# Tuning a nanobody against Bacillus subtilis YolD

The starting design was a 120-residue nanobody (VHH) directed at YolD, an uncharacterized SPbeta prophage-derived protein from Bacillus subtilis.

Target sequence: MLRDRGTIKWTSMMLPEHLTQLKQDLIDVSKIEKPSLDDQQIEEMDILVSEALEFNKELQFKLFHNGFVENVTGRVHYINFEQQKLHVKDQNDNTVYINMNNIIGVTYND

Starting design: EVQLVESGGGVVQPGRSLRLSCAASGFSGILYLIHWVRQAPGKGLEWIGWISSSGTTGYNPSLKSLVTISRDDSTNTLYLQMNSLRAEDTAIYYCARSLLLRGPGDFDYWGKGTLVTVSS

The predicted pose of the binder on its target:
Amino acid sequence: MLRDRGTIKWTSMMLPEHLTQLKQDLIDVSKIEKPSLDDQQIEEMDILVSEALEFNKELQFKLFHNGFVENVTGRVHYINFEQQKLHVKDQNDNTVYINMNNIIGVTYND
Amino acid sequence: EVQLVESGGGVVQPGRSLRLSCAASGFSGILYLIHWVRQAPGKGLEWIGWISSSGTTGYNPSLKSLVTISRDDSTNTLYLQMNSLRAEDTAIYYCARSLLLRGPGDFDYWGKGTLVTVSS
Repeated sequence: MLRDRGTIKWTSMMLPEHLTQLKQDLIDVSKIEKPSLDDQQIEEMDILVSEALEFNKELQFKLFHNGFVENVTGRVHYINFEQQKLHVKDQNDNTVYINMNNIIGVTYND
Repeated sequence: EVQLVESGGGVVQPGRSLRLSCAASGFSGILYLIHWVRQAPGKGLEWIGWISSSGTTGYNPSLKSLVTISRDDSTNTLYLQMNSLRAEDTAIYYCARSLLLRGPGDFDYWGKGTLVTVSS
């Protein structure tokens, strides 16, 4: 098993474009595939949204978008069935539009 | 259990109207659509339209002027009103559910269908 690599000219290997490529490689490796959801998870999330809408409760949404997971916290104030979006008011009273397809998790925000 | 049961099919003359029913039961949640879909003899499935839990609707643009989808919340029954029927509307008509959290066009429950024959 060979262990030794870095030999040589070495300091010239610290070019800005090499660092940019390394950064991009790490970003590419960190992407994840969209988690699959079973029927029970889908039903539980629907019930949570339904309850939160009825009782004006705050939810945390876990969203999968373009290979990344992000969280949105807020209250659902409208369901747009035609566009398949939830209209959510966040803690700053801004409206966030969530594609229902992107939702991979929902919990109450205690 | 989720159940969808269509009724109201039969033989009708061209130019007449017909209303189909879909009795729905066993649903939980609100993020769903109920669709009307039809299959003419020897052809594939054609999407007609959907109705949401809140009563909003969406239609196939080529059929929009000929059909109306509605619901009776008290009986949880969905209706497809079809007007100015033509021979090409002869088909088996289905109602089917999709879950919005799973994605459009993924139907998890289907009714058994009701046959509409438009014939003189």

All structures and binding outcomes described here were computed, not measured. Residues are numbered sequentially along each chain, without an antibody numbering scheme.

In the binder's CDR1, I30 and L31 made backbone hydrogen bonds to target D46, and S28 hydrogen-bonded to target E43. Binder L33, with W50 and S52 of CDR2, gathered around target F81. In CDR3, L99, L100 and L101 covered largely nonpolar surface, while R102 paired with target D39. Each step mutated the best design so far, called the reference.

## 1. I30Y

With I30Y in CDR1, the binder was predicted to bind less strongly than the reference. Isoleucine had rested against target S50 and I79, whereas the tyrosine variant could not be placed reliably. The ring may have been too bulky, and I30 stayed.

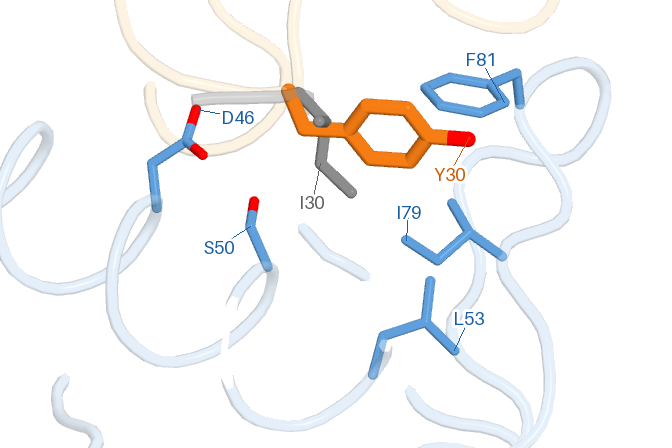
I30Y near target D46, S50, L53, I79 and F81, with the old side chain gray, the new one orange and target residues blue. The close-ups each come from a single predicted structure, whose polar contacts are dashed; a bond that most other predictions lack is treated as absent in the text.

## 2. L31I

The L31I variant, set against the reference, was a far weaker binder in the prediction. This CDR1 leucine had nestled among target D46, V49, I79 and M100, and its isomer gave no dependable pose. Since isoleucine is similarly hydrophobic but branches closer to the backbone, shape probably mattered. L31 was retained.

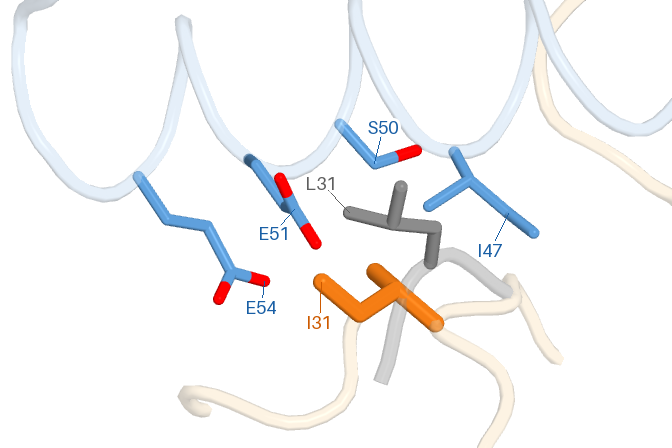
L31I, with the old binder overlaid on the new pose near target I47, S50, E51 and E54.

## 3. I30K

Predicted affinity fell sharply following I30K. With no trustworthy pose, the new contacts were unknown, but a flexible, charged lysine plausibly made a poor substitute for isoleucine beside nonpolar target I79. The mutation was discarded.

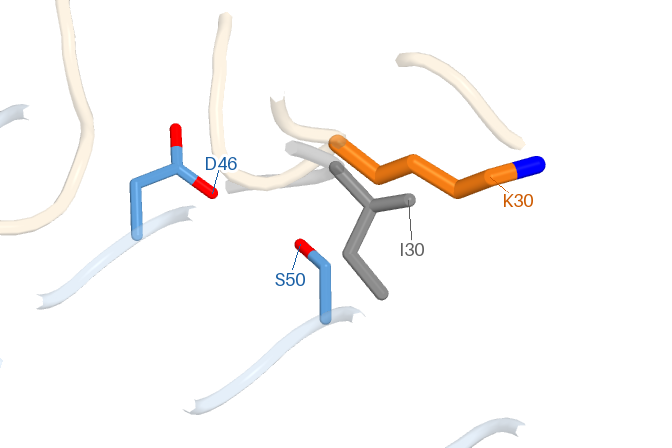
I30K beside target D46 and S50.

## 4. L31N

The modelled interface for L31N was far worse than that of the reference, which stood. The binder's placement became uncertain. Asparagine branches like leucine but ends in a polar amide, suggesting that target V49, I79 and M100 needed a hydrophobic partner as well as a matching shape.

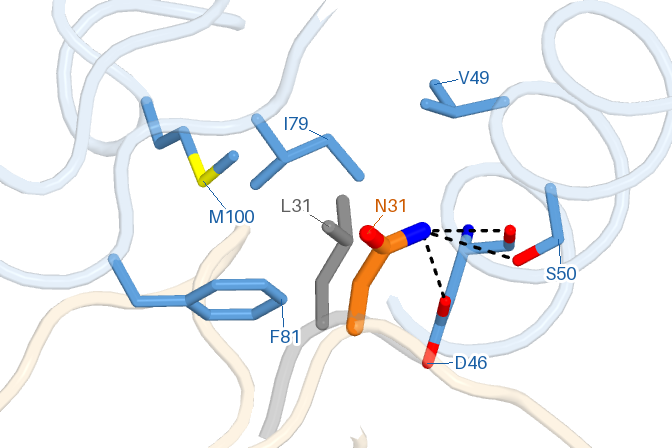
L31N among target D46, V49, S50, I79, F81 and M100.

## 5. I30D

Given I30D, the binder was expected to bind much less strongly, and no convincing pose emerged. Aspartate removed hydrophobic surface and may also have been repelled by target D46, the partner of this position's backbone. The reference kept I30.

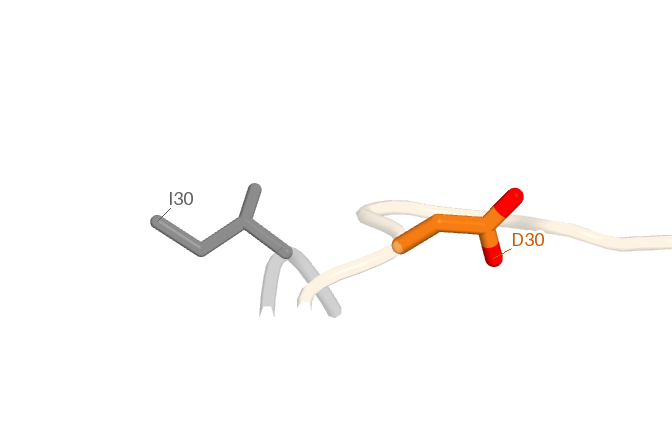
I30D, with no target residue close enough to be drawn.

## 6. Y32V

The Y32V variant was a weaker predicted binder and was dropped. This CDR1 tyrosine had only grazed target F81, yet replacing it left the pose in doubt. Its contacts did not explain the loss, though the ring might have supported the loop's shape.

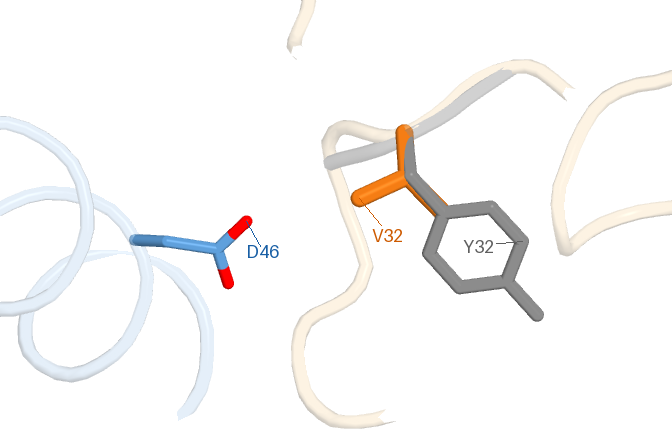
Y32V with target D46.

## 7. L100Y

Computed affinity increased following L100Y in CDR3. Tyrosine preserved leucine's packing against target F81, Q84 and M100 and added a hydrogen bond to the F81 backbone. The pose also shifted, bringing binder S54 onto target F81 and taking binder W50 off it, so the new bond was only one possible cause. This variant became the reference.

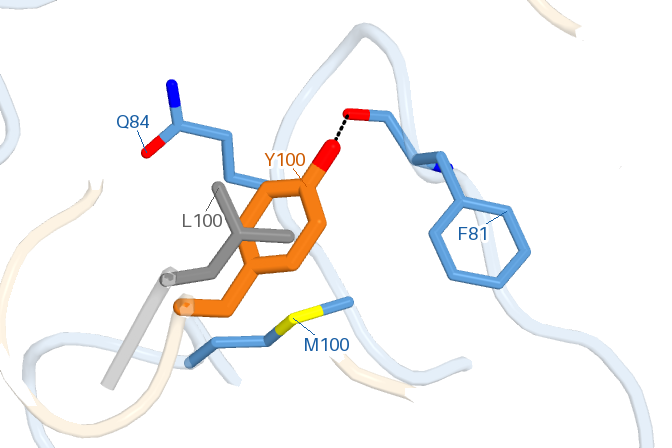
L100Y against target F81, Q84 and M100.

## 8. R102D

For R102D in CDR3, the predicted interface was far worse than the reference's. Arginine had formed a salt bridge with target D39, hydrogen-bonded to the backbone of target L37 and leaned on target I42. The variant had no reliable pose, probably because a short acid could neither reach those partners nor complement the charge of D39. R102 stayed.

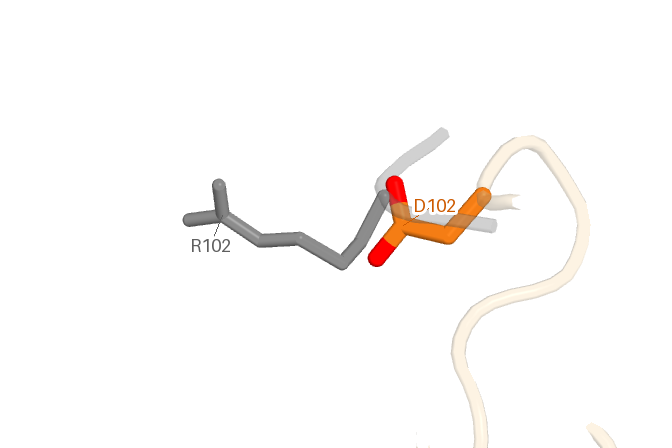
R102D, with no target residue near enough to show.

## 9. S54M

With S54M in CDR2, the binder was predicted to bind more strongly. Both side chains touched target F81, but the longer, nonpolar methionine may have covered the ring better. The pose moved, costing binder S28 its packing against target E43 and binder R102 its hydrogen bond to target L37. The new reference carried S54M+L100Y.

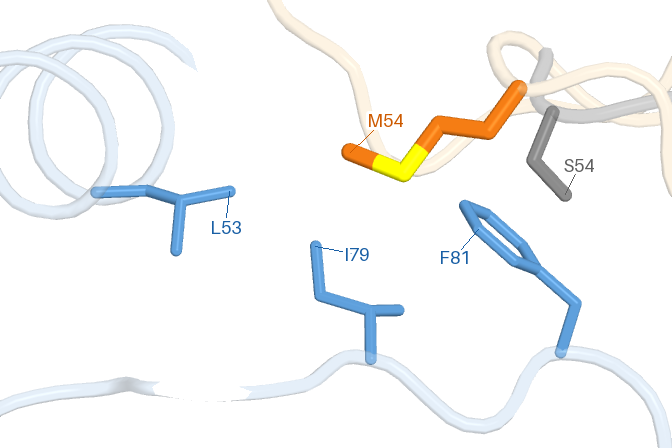
S54M near target L53, I79 and F81.

## 10. Y100L

The Y100L variant, a reversion, was a stronger predicted binder than the reference. Leucine gave up the hydrogen bond but still met target F81, Q84 and M100. Binder S28 traded packing against target I47 for E43, while binder L33 and L101 gained contact with target F81 and M100, respectively.

Tyrosine had helped alongside binder S54, but leucine did better alongside M54, perhaps because positions 54 and 100 shared target F81. The reference now carried S54M alone.

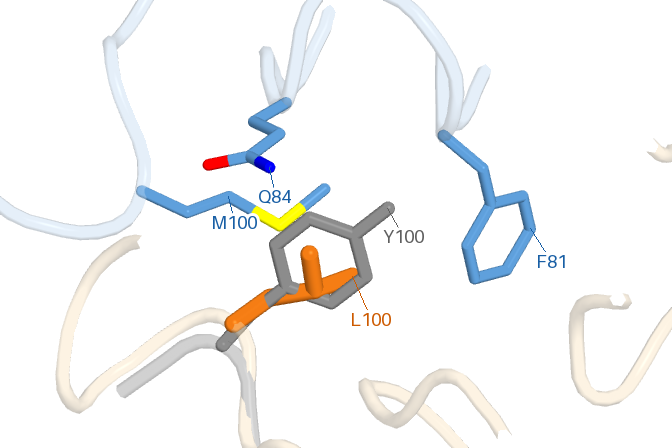
Y100L against target F81, Q84 and M100.

## 11. I30R

Modelled affinity dropped steeply following I30R. Arginine kept the backbone hydrogen bond to target D46, added another to target S50 and formed a salt bridge with target E54, but lost contact with target I79. The polar gains apparently could not replace isoleucine's compact hydrophobic fit, and the mutation was rejected.

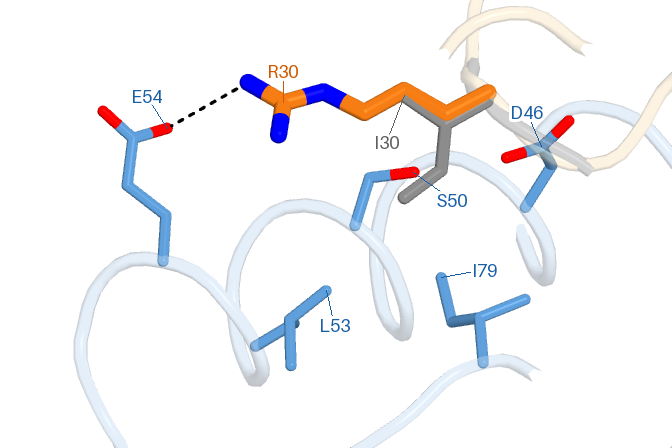
I30R among target D46, S50, L53, E54 and I79.

## 12. L101V

The computed interface for L101V in CDR3 was worse than the reference's. Leucine had reached target I42, M45, D46, M100 and I103, whereas valine reached only I42 and was probably too short. Among other changes, binder S28 lost its hold on target E43, binder L31 left target I79, and binder D108 approached the like-charged target D39. L101 was kept.

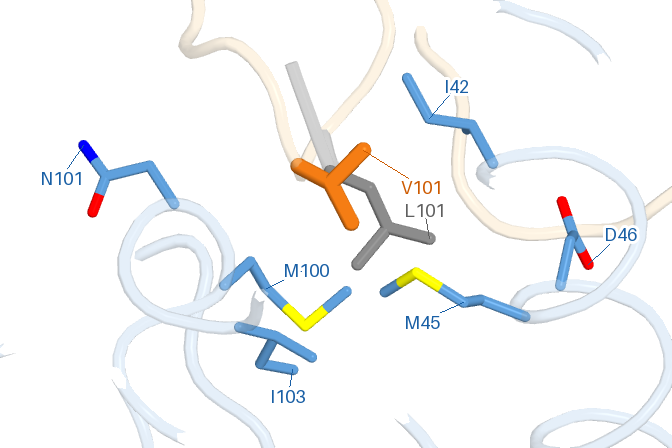
L101V with target I42, M45, D46, M100, N101 and I103.

## 13. G103D

Carrying G103D in CDR3, the binder was expected to bind about as strongly as before. Glycine had merely brushed target N101. Aspartate formed a salt bridge with target K34, and the backbones of binder L100 and target N101 became hydrogen-bonded. The cost of stripping water from these groups may have offset the gains. The reference was unchanged.

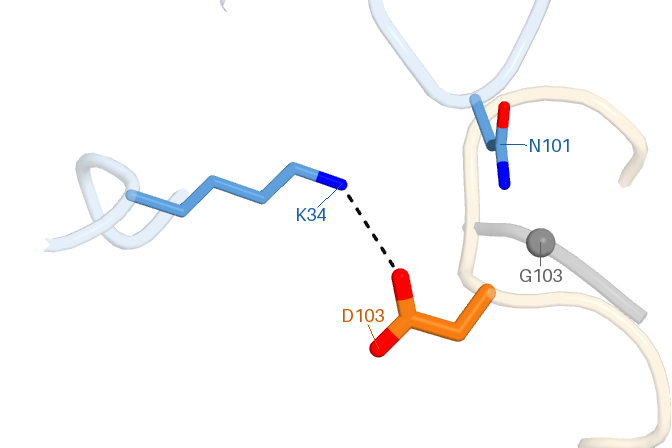
G103D near target K34 and N101.

## 14. T56M

The T56M variant was roughly equivalent to the reference in predicted binding and was not adopted. Methionine in this CDR2 position settled against target F81, which threonine had scarcely reached. Contacts also appeared elsewhere, including a hydrogen bond from binder R102 to the backbone of target D38. The F81 ring may already have been adequately covered.

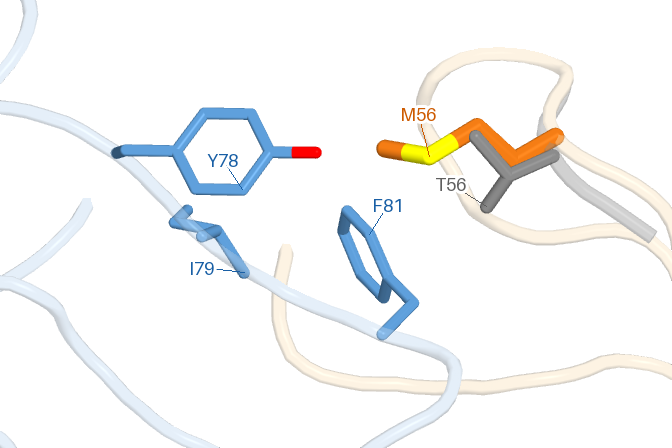
T56M beside target Y78, I79 and F81.

## 15. P104T

Predicted affinity was essentially maintained following P104T in CDR3. Proline had made only glancing contact with target Q84 and N101, while threonine packed against Q84. Binder L99 gained contact with target I42 as binder L101 lost it with target M100, possibly an even trade. The reference kept P104.

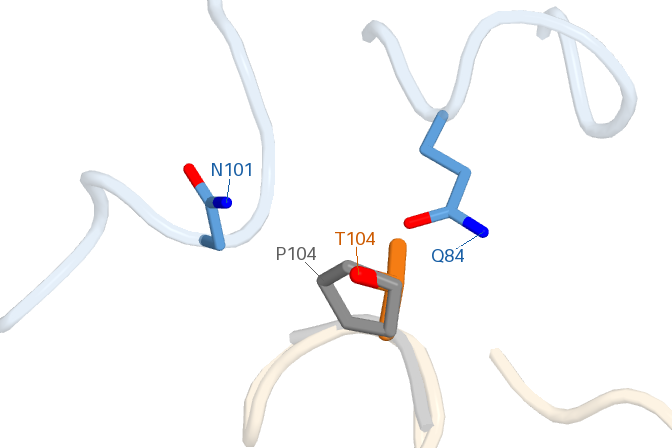
P104T beside target Q84 and N101.

## The final design and what the target wants

The best design came from step 10. It differed from the start only by S54M, yet was predicted to bind far better.

Final design: EVQLVESGGGVVQPGRSLRLSCAASGFSGILYLIHWVRQAPGKGLEWIGWISSMGTTGYNPSLKSLVTISRDDSTNTLYLQMNSLRAEDTAIYYCARSLLLRGPGDFDYWGKGTLVTVSS

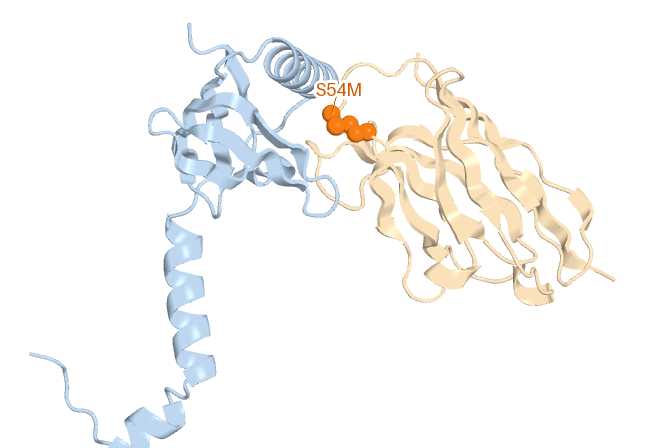
The final complex, with the target pale blue, the binder pale orange and the mutated side chain, M54, as orange spheres.

The predictions favored a closely fitted hydrophobic center on the binder: isoleucine at 30 against target I79, and leucines at 31 and 101 against the helix bearing target D46. Around target F81, they favored methionine at binder position 54 paired with leucine at 100, alongside L33, W50 and S52. Polar contacts met the target's acids, with the CDR1 backbone bonding to D46, binder S28 to E43, and the long, positive binder R102 to D39.

The changes to avoid, by these predictions, were charged residues or tyrosine at binder position 30, altered branching or polarity at 31, valine at 32 or 101, and an acid at 102. Extra contacts from positions 56, 103 and 104 brought no clear benefit.